Nanobody substitutions at a loop-rich site on a bacterial oxidoreductase

The chemical problem at this site is that greasy side chains, exposed backbone and charged residues sit close together, mostly on loops. A binder has to cover that mixed surface while compensating for the water it strips from polar groups. The target is a probable bacterial oxidoreductase, and the binder is a 118-residue nanobody. Every structure and binding effect described here is a computational prediction, not a measurement.

Target sequence: MPKTILITGATDGIGLLTAKTLAAEGHQVLLHGRSADKLEAAAAEVGGNPETYRADLSDLSAAASFAEEVRARHDRLDVMINNAGVLKAPQTRTEAGLDLRFVVNTLAPYVLTQELLPILAKDGRVVNLSSAAQAPVDLAALRGERSLGDMDAYAQSKLAITIWTQELARAHPEGPVFVAVNPGSLLASKMVKEGFGVAGNDLSIGADILTRAALSEEFAGASGRYFDNDSGRFAPPNGATSDPDHVAEVMAAIRALTDTAAGTAR

Starting nanobody: EVQLVESGGGLVQPGGSLRLSCAASGFTIRSYLMSWVRQAPGKGLEWIGRIFNESSIDLNPSLQSLVTISRDNSKNTLYLQMNSLRAEDTATYYCARELVLDFNFEYWGQGTTVTVSS

Predicted complex (target, then binder):
């Protein structure tokens, strides 16, 4: 049965390949990207005139407007893949004074997910890209009060999305499924190709796990869990996800930052 | 200038144990996702495991009872402890720094060779 599937960061990499795979299987894929030119190119590669949505996820109001556009056109969303992410950028502070990694990797997906919940199917799924790089969240850094180096900000942002994945699953036991996925660190490598004579099929490895998370029975009971594709199993995330005080502080900060930034009357 | 230098390889009897070291320079391993990977003769690469910090260590399930990954941040050194070695563990062992988002390894050592033989 055809599904309606939203993919953020769908203009290159594993996001684009996942979109192509799902469209080839007959699903309606909604493509998100921040570049109009890349979105046009991605839509041509995917074929079938897929809907495209342009939004800069460094701006939480733009994320909220993007969700409104989706709701305006669709009464039902079966799968949402929060694939967009950032590690390095020339400017790592947003106009609001927040760390870009937290905004793009954690807060914008949270805003999108909350705003799209009313149309997400109960038997649907929210697939969040996490990472093997996870570290306890520095609350001051999350609030924009402290600077972090690139890897520290990235790792903390990925733990933070893993935390809210777990917490939304607890809040919505009837559905949808909320699952965090590390797509794997064995994607294409220059060293593998040059040194050992074996070409990895590395992007297809990432696209395969996102497709399985989106559609397969393997993930039907996966709500609140973390899948590590390098080890090929559901695995424990960083231990801070089990510290109830830390989880509560992170969630309170996420809610505070997204309530005012999303522009909702809450 | 990023460098990774593995050491501790050599000839070892079946059933033996070995600890490999990976000395890093040009960056602080505390702040990066670090992996061990091996390649047996005539085979492709096999991921052994990774460490981001002491609470974030992930191992290949097929090897998890045989290996331990650790680090010493004061020496900027990554370790691989291997136990109950068999002929099939004969390989060149590499440490690597991972490149997140592209899901790839950006820096590799030259490798250290372990031979398990009677």
């Amino acid at each position: 049965m055809p599904k309606t599937i939203l993919i953020t960061g769908a203009t290159d990499g594993i996001g684009l390949l996942t979109a192509k795979t799902l469209a080839a299987e007959g699903h309606q894929v909604l493509l998100h990207g921040r570049s109009a030119d890349k979105l046009e190119a991605a839509a041509a590669e995917v074929g079938g005139n897929p809907e495209t949505y342009r939004a800069d996820l460094s701006d939480l109001s733009a994320a909220a407007s993007f969700a409104e556009e989706v709701r305006a056109r669709h009464d039902r969303l079966d799968v949402m893949i929060n694939n967009a992410g950032v590690l390095k950028a020339p400017q790592t502070r947003t106009e609001a004074g927040l760390d870009l990694r937290f905004v793009v990797n954690t807060l914008a997906p949270y805003v999108l997910t909350q705003e799209l919940l009313p149309i997400l199917a109960k038997d649907g799924r929210v697939v969040n890209l996490s990472s093997a790089a996870q570290a306890p969240v520095d609350l001051a850094a999350l609030r924009g009060e402290r600077s972090l180096g690139d890897m520290d900000a990235y790792a903390q942002s990925k733990l933070a999305i893993t935390i809210w994945t777990q917490e939304l699953a607890r809040a919505h036991p009837e559905g949808p499924v909320f699952v965090a996925v590390n797509p794997g660190s064995l994607l294409a490598s220059k060293m593998v190709k040059e040194g050992f004579g074996v070409a990895g099929n590395d992007l297809s490895i990432g696209a395969d796990i996102l497709t399985r998370a989106a559609l397969s029975e393997e993930f039907a009971g996966a709500s609140g869990r973390y899948f590590d594709n390098d080890s090929g199993r559901f695995a424990p995330p960083n231990g801070a996800t089990s510290d109830p005080d830390h989880v509560a502080e992170v969630m309170a900060a996420i809610r505070a930052l997204t309530d005012t930034a999303a522009g909702t009357a809450r | 200038e990023v460098q990774l230098v593995e050491s501790g390889g050599g000839l070892v009897q079946p059933g033996g144990s070995l600890r490999l070291s990976c000395a890093a320079s040009g960056f602080t391993i505390r702040s990066y996702l670090m992996s061990w990977v091996r390649q047996a003769p005539g085979k492709g690469l096999e991921w052994i495991g990774r460490i981001f910090n002491e609470s974030s260590i992930d191992l290949n399930p097929s090897l998890q009872s045989l290996v331990t990954i650790s680090r010493d941040n004061s020496k900027n050194t990554l370790y691989l402890q291997m136990n109950s070695l068999r002929a099939e563990d004969t390989a060149t062992y590499y440490c690597a720094r991972e490149l997140v988002l592209d899901f790839n390894f950006e820096y590799w050592g030259q490798g250290t060779t372990v031979t398990v033989s009677s």

Substitutions are always in the binder. Each design is built on and compared with the reference, meaning the best design so far, initially the starting nanobody.

The V100M/L101M variant is predicted to bind worse than the reference. In the reference's CDR3, V100 rests against target M151 and Y154, while L101 covers target G85, V86, L87 and Y154. With the methionines, no reliable pose emerges. They keep the hydrophobic character, so their extra length and flexibility may be the trouble. The reference stays.

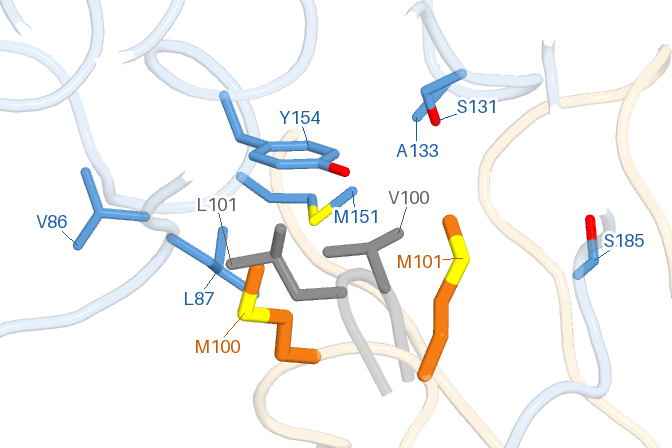
V100M/L101M near target V86, L87, M151 and Y154, with old side chains gray, new ones orange and target residues blue. Dashes in these pictures mark polar contacts in a single prediction; a bond that most other predictions lack is treated as absent in the text.

For F52M/S56H, we'd expect weaker binding than the reference's. In CDR2, F52 lies against target A133, Q134 and A155, whereas S56 only grazes target Q134 and N238. The variant cannot be placed confidently and is dropped. Losing a flat ring or crowding a small residue's space could each account for that.

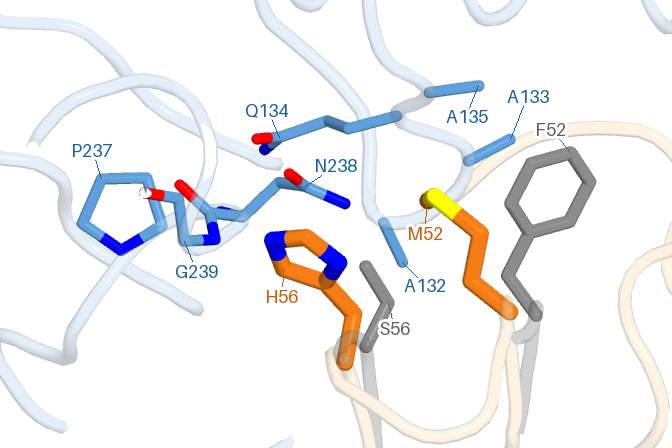
F52M/S56H laid onto the reference's pose, near target A133, Q134 and N238.

D102F/N104I against the reference: the predicted advantage goes to the reference. Neither original CDR3 residue holds a steady target contact, and the variant has no dependable pose, so the contacts don't explain the loss. Neither substitution is kept.

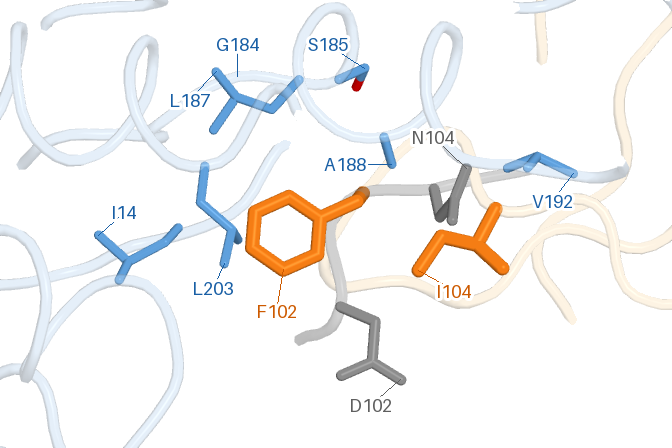
D102F/N104I near target I14, G184, S185 and L187.

With F103H/N104Y applied, predicted binding is enhanced. In CDR3, F103 touches target I14, P183 and G184. The histidine gives up I14 but lies along target P183 through L186 and hydrogen bonds to the G184 backbone. Y104 reaches target N201, where the asparagine had no lasting contact. A polar ring plausibly suits this exposed backbone, although either substitution could supply the gain. This becomes the reference.

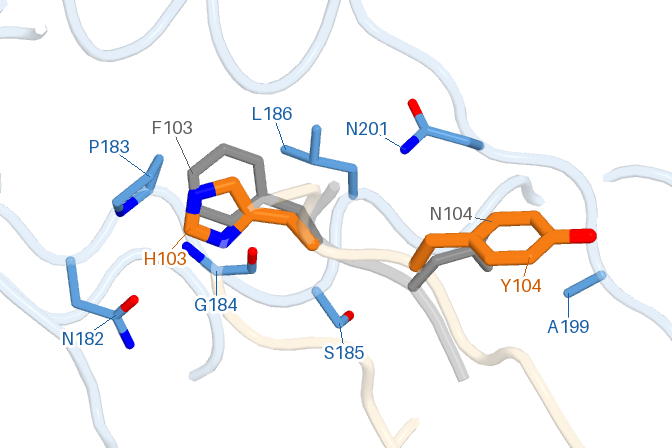
F103H/N104Y near target P183, G184, S185, L186 and N201.

As modelled, V100L/F105I engages the target far less strongly than the reference does. Binder V100 normally meets target M151 and Y154, and F105, also in CDR3, covers target S185 and L187. The variant finds no convincing pose and is set aside. All these side chains are hydrophobic, which suggests that shape matters at one or both positions.

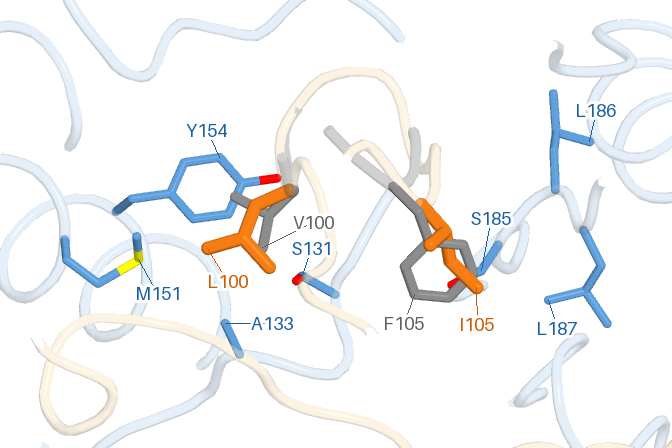
V100L/F105I near target M151, Y154, S185 and L187.

If L33I/V100K is introduced, the computed verdict is severe impairment. The reference has CDR1 residue L33 against target A132 and V100 against target M151 and Y154, while the variant has no trustworthy placement. Burying a lysine's charge among those side chains is a likely cost, though the altered branching at 33 may contribute. Both are discarded.

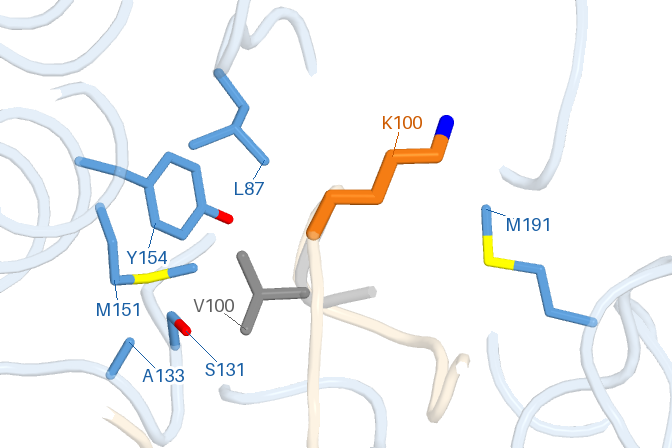
V100K near target L87, M151 and Y154.

The V100T/L101I variant binds worse, according to the prediction, and is not kept. No reliable pose replaces the contacts of V100 with target M151 and Y154, or of L101 with target G85 through L87. Threonine puts a hydroxyl where valine has a methyl, and isoleucine moves leucine's branch toward the backbone. Either could disturb close packing.

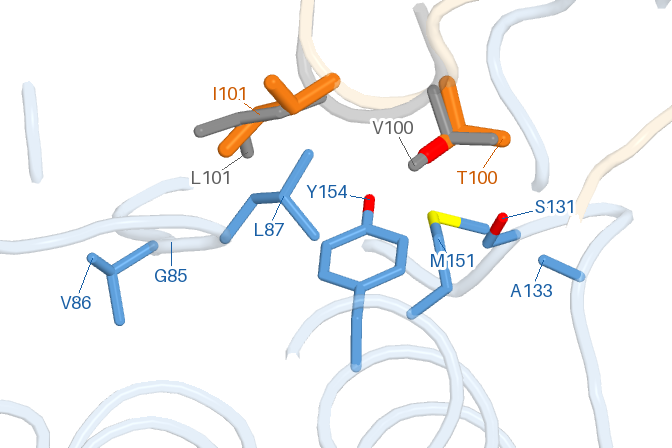
V100T/L101I near target G85, V86, L87, M151 and Y154.

For D58A, we'd expect much stronger binding than the reference's. Binder D58, in CDR2, sits close to target D228, putting negative charges side by side. Alanine only brushes D228, so relief of repulsion is the likely explanation. Elsewhere, binder N53 and S56 gain hydrogen bonds to the backbone of target Q134 and A132, respectively, and binder V100 picks up target L87. This is the new reference.

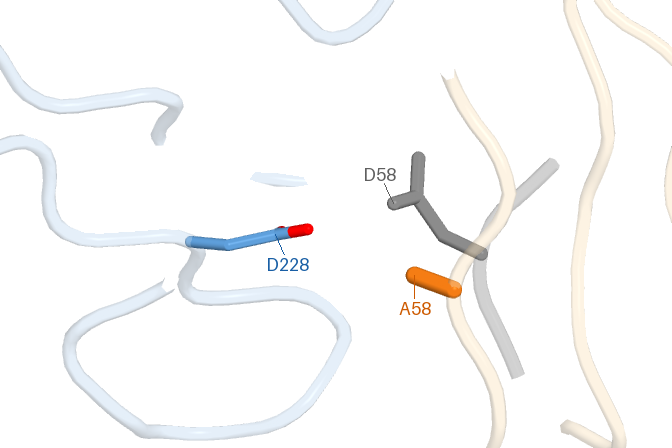
D58A beside target D228.

R50V/S56N against the reference: a large predicted advantage to the reference, which stays. In CDR2, R50 touches target A132 and forms salt bridges with target D228 and D230, while S56 hydrogen bonds to the A132 backbone. The variant has no credible pose. Valine cannot pair with those acids, making it the obvious suspect, but the asparagine may also fit poorly.

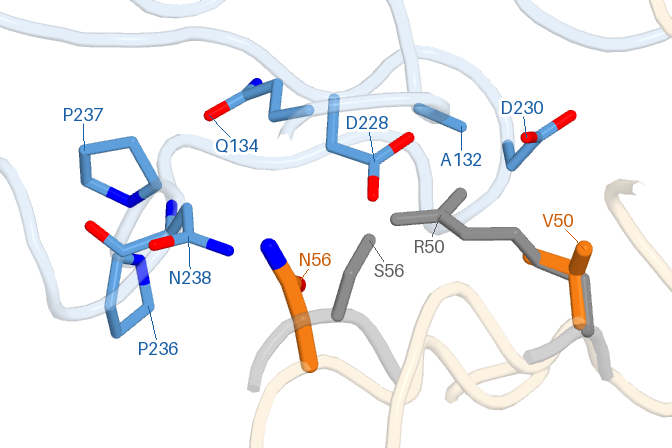
R50V/S56N laid onto the reference's pose, near target A132, D228 and D230.

With S55G/H103F applied, modelled binding is sharply reduced. S55 in CDR2 only skims target P237 through G239, whereas H103 contacts target P183 and L186 and hydrogen bonds to the G184 backbone. The variant cannot be positioned reliably and is dropped. Phenylalanine cannot make that bond, which fits the earlier case for histidine, but glycine might also loosen CDR2.

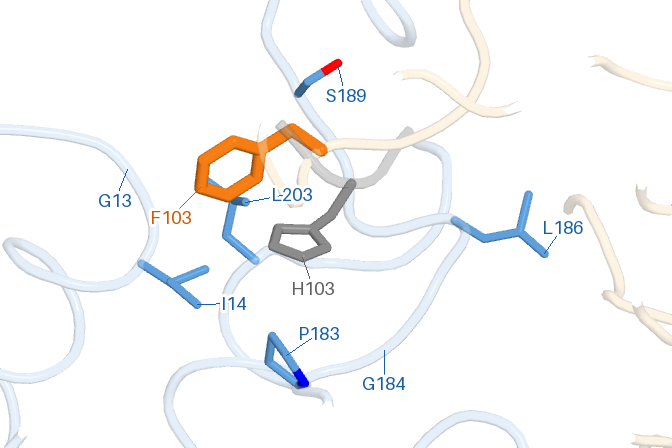
H103F near target I14, P183, G184 and L186.

The E98S variant is computed to engage the target less strongly than the reference does. E98 in CDR3 leans on target S185, which the shorter serine hardly reaches. The pose shifts, binder V37 and L45 lose target L187, and binder V100 loses target L87. Bulk at 98 may help seat the surrounding interface. The reference is unchanged.

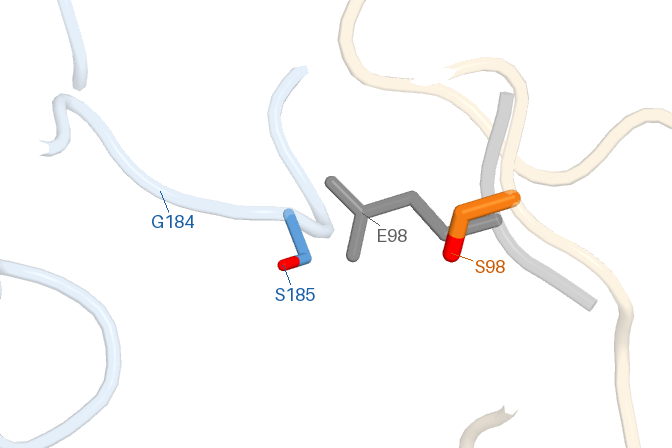
E98S near target G184 and S185.

If E98F/L99D is introduced, the predicted verdict is improvement. F98 keeps the contact with target S185, while its CDR3 neighbor goes from grazing target L87 as leucine to no steady contact as aspartate. Binder V100 loses L87 but gains a hydrogen bond from its backbone to target Y154, and binder H103 reaches target I14. This fits a preference for bulk at 98, though the aspartate's share is unknown. Both substitutions enter the reference.

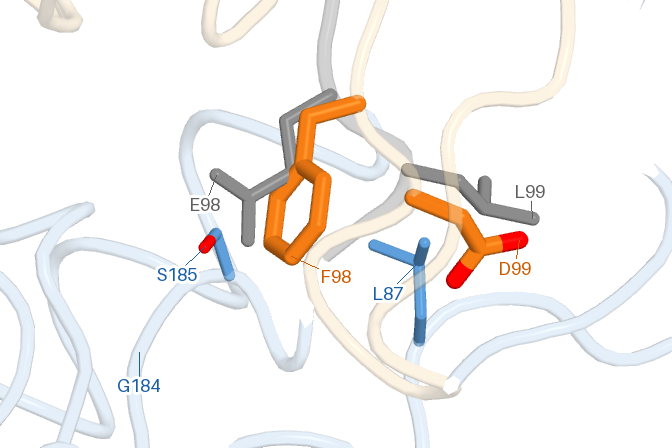
E98F/L99D near target L87, G184 and S185.

The V100I variant is predicted to bind far worse. Isoleucine still meets target M151 and Y154, but the backbone hydrogen bond to Y154 disappears. Binder L101 also loses target G85, and framework W108 loses target V198. The space seems tight enough that a single extra carbon displaces the loop, so valine stays.

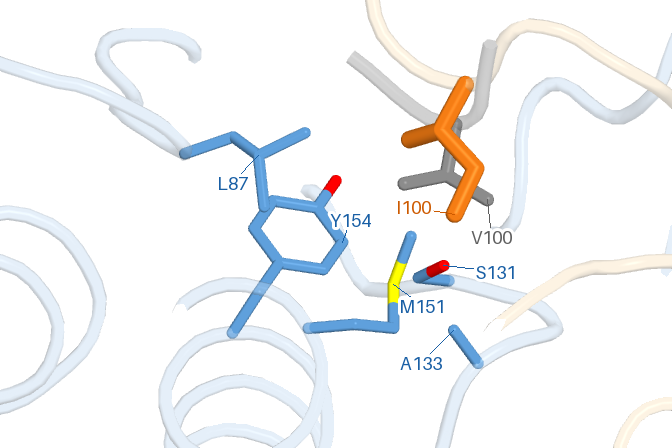
V100I near target L87, A133, M151 and Y154.

For R30S/D102R, we'd expect binding about on par with the reference's. Serine loses only the glancing contact between CDR1 residue R30 and target D152. Binder position 102 hydrogen bonds to target N201 through its own backbone both before and after, which may explain why reversing its charge is tolerated. With no clear gain, the pair is not carried forward.

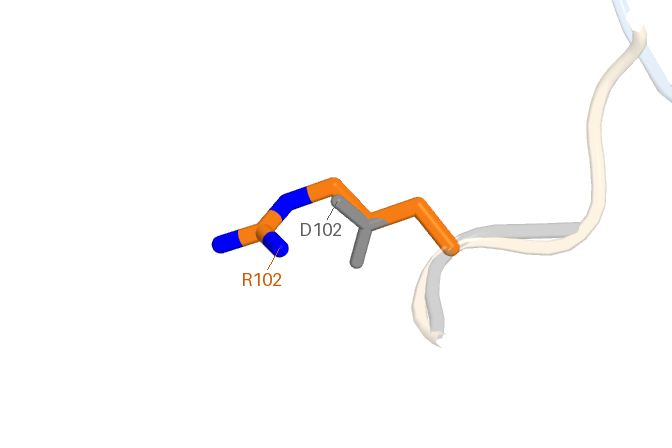
D102R, with no target residue close enough to be drawn.

F52V/S56L against the reference: the computed advantage lies heavily with the reference. V52 keeps target A133 and M151 but loses the ring's contacts with Q134 and A155. L56 touches target Q134 instead of hydrogen bonding to the A132 backbone. The pose shifts, bringing binder Y32 to target K88 and binder D102 to target G13 and the I14 backbone. Meanwhile, binder L33, V37 and Q39 lose target A132, L187 and K193, respectively. The new contacts apparently don't repay those losses, and the design is dropped.

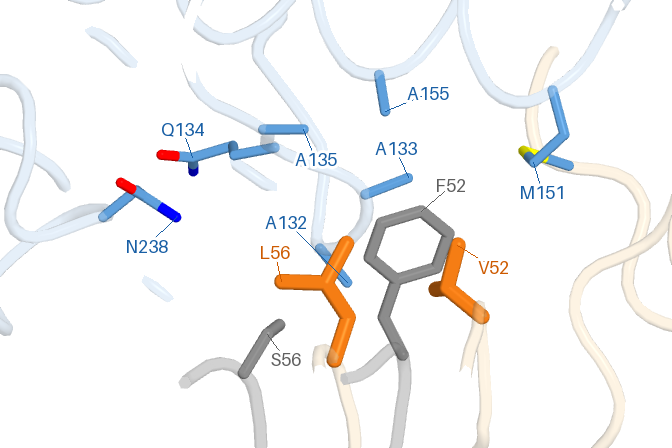
F52V/S56L near target A132, A133, Q134, M151 and A155.

The best design overall carries D58A/E98F/L99D/F103H/N104Y. It has a confidently modelled interface and is predicted to bind far better than the start.

Final nanobody: EVQLVESGGGLVQPGGSLRLSCAASGFTIRSYLMSWVRQAPGKGLEWIGRIFNESSIALNPSLQSLVTISRDNSKNTLYLQMNSLRAEDTATYYCARFDVLDHYFEYWGQGTTVTVSS

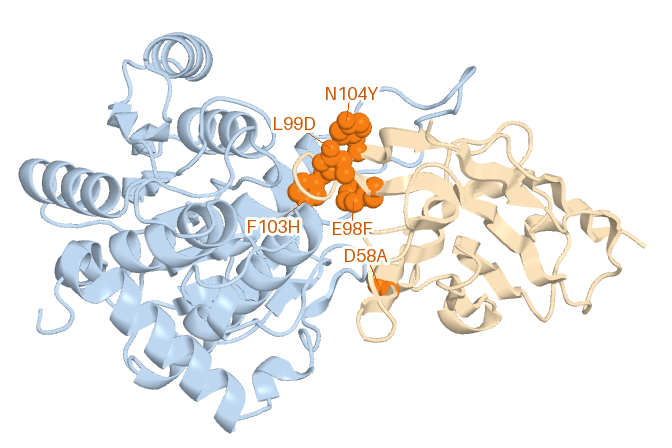
The final complex, with the target pale blue, the binder pale orange and the side chains of D58A/E98F/L99D/F103H/N104Y as orange spheres.

The predictions favor a closely fitted CDR3. Keep valine at binder position 100 against target M151 and Y154, since even isoleucine is costly. Evidence from paired substitutions also supports L101 on target G85 through L87, H103 along the target's P183 to L186 loop, Y104 by target N201 and F105 on target S185 and L187. Binder position 98 appears to want bulk against S185, while 102 works through its backbone and seems to accept either charge.

In CDR2, the predictions favor complementing target D228 and D230, with arginine at 50 and a small neutral residue at 58. They also favor an aromatic ring at 52 and a small hydrogen bond donor at 56, though of these positions only 58 is tested alone. Binder framework residues V37, Q39, L45, Y94 and W108 cover the target loop from L187 to V198, but are never varied. Avoid an acid facing target D228, a larger or polar residue at binder position 100, and the assumption that one hydrophobic side chain can stand in for another.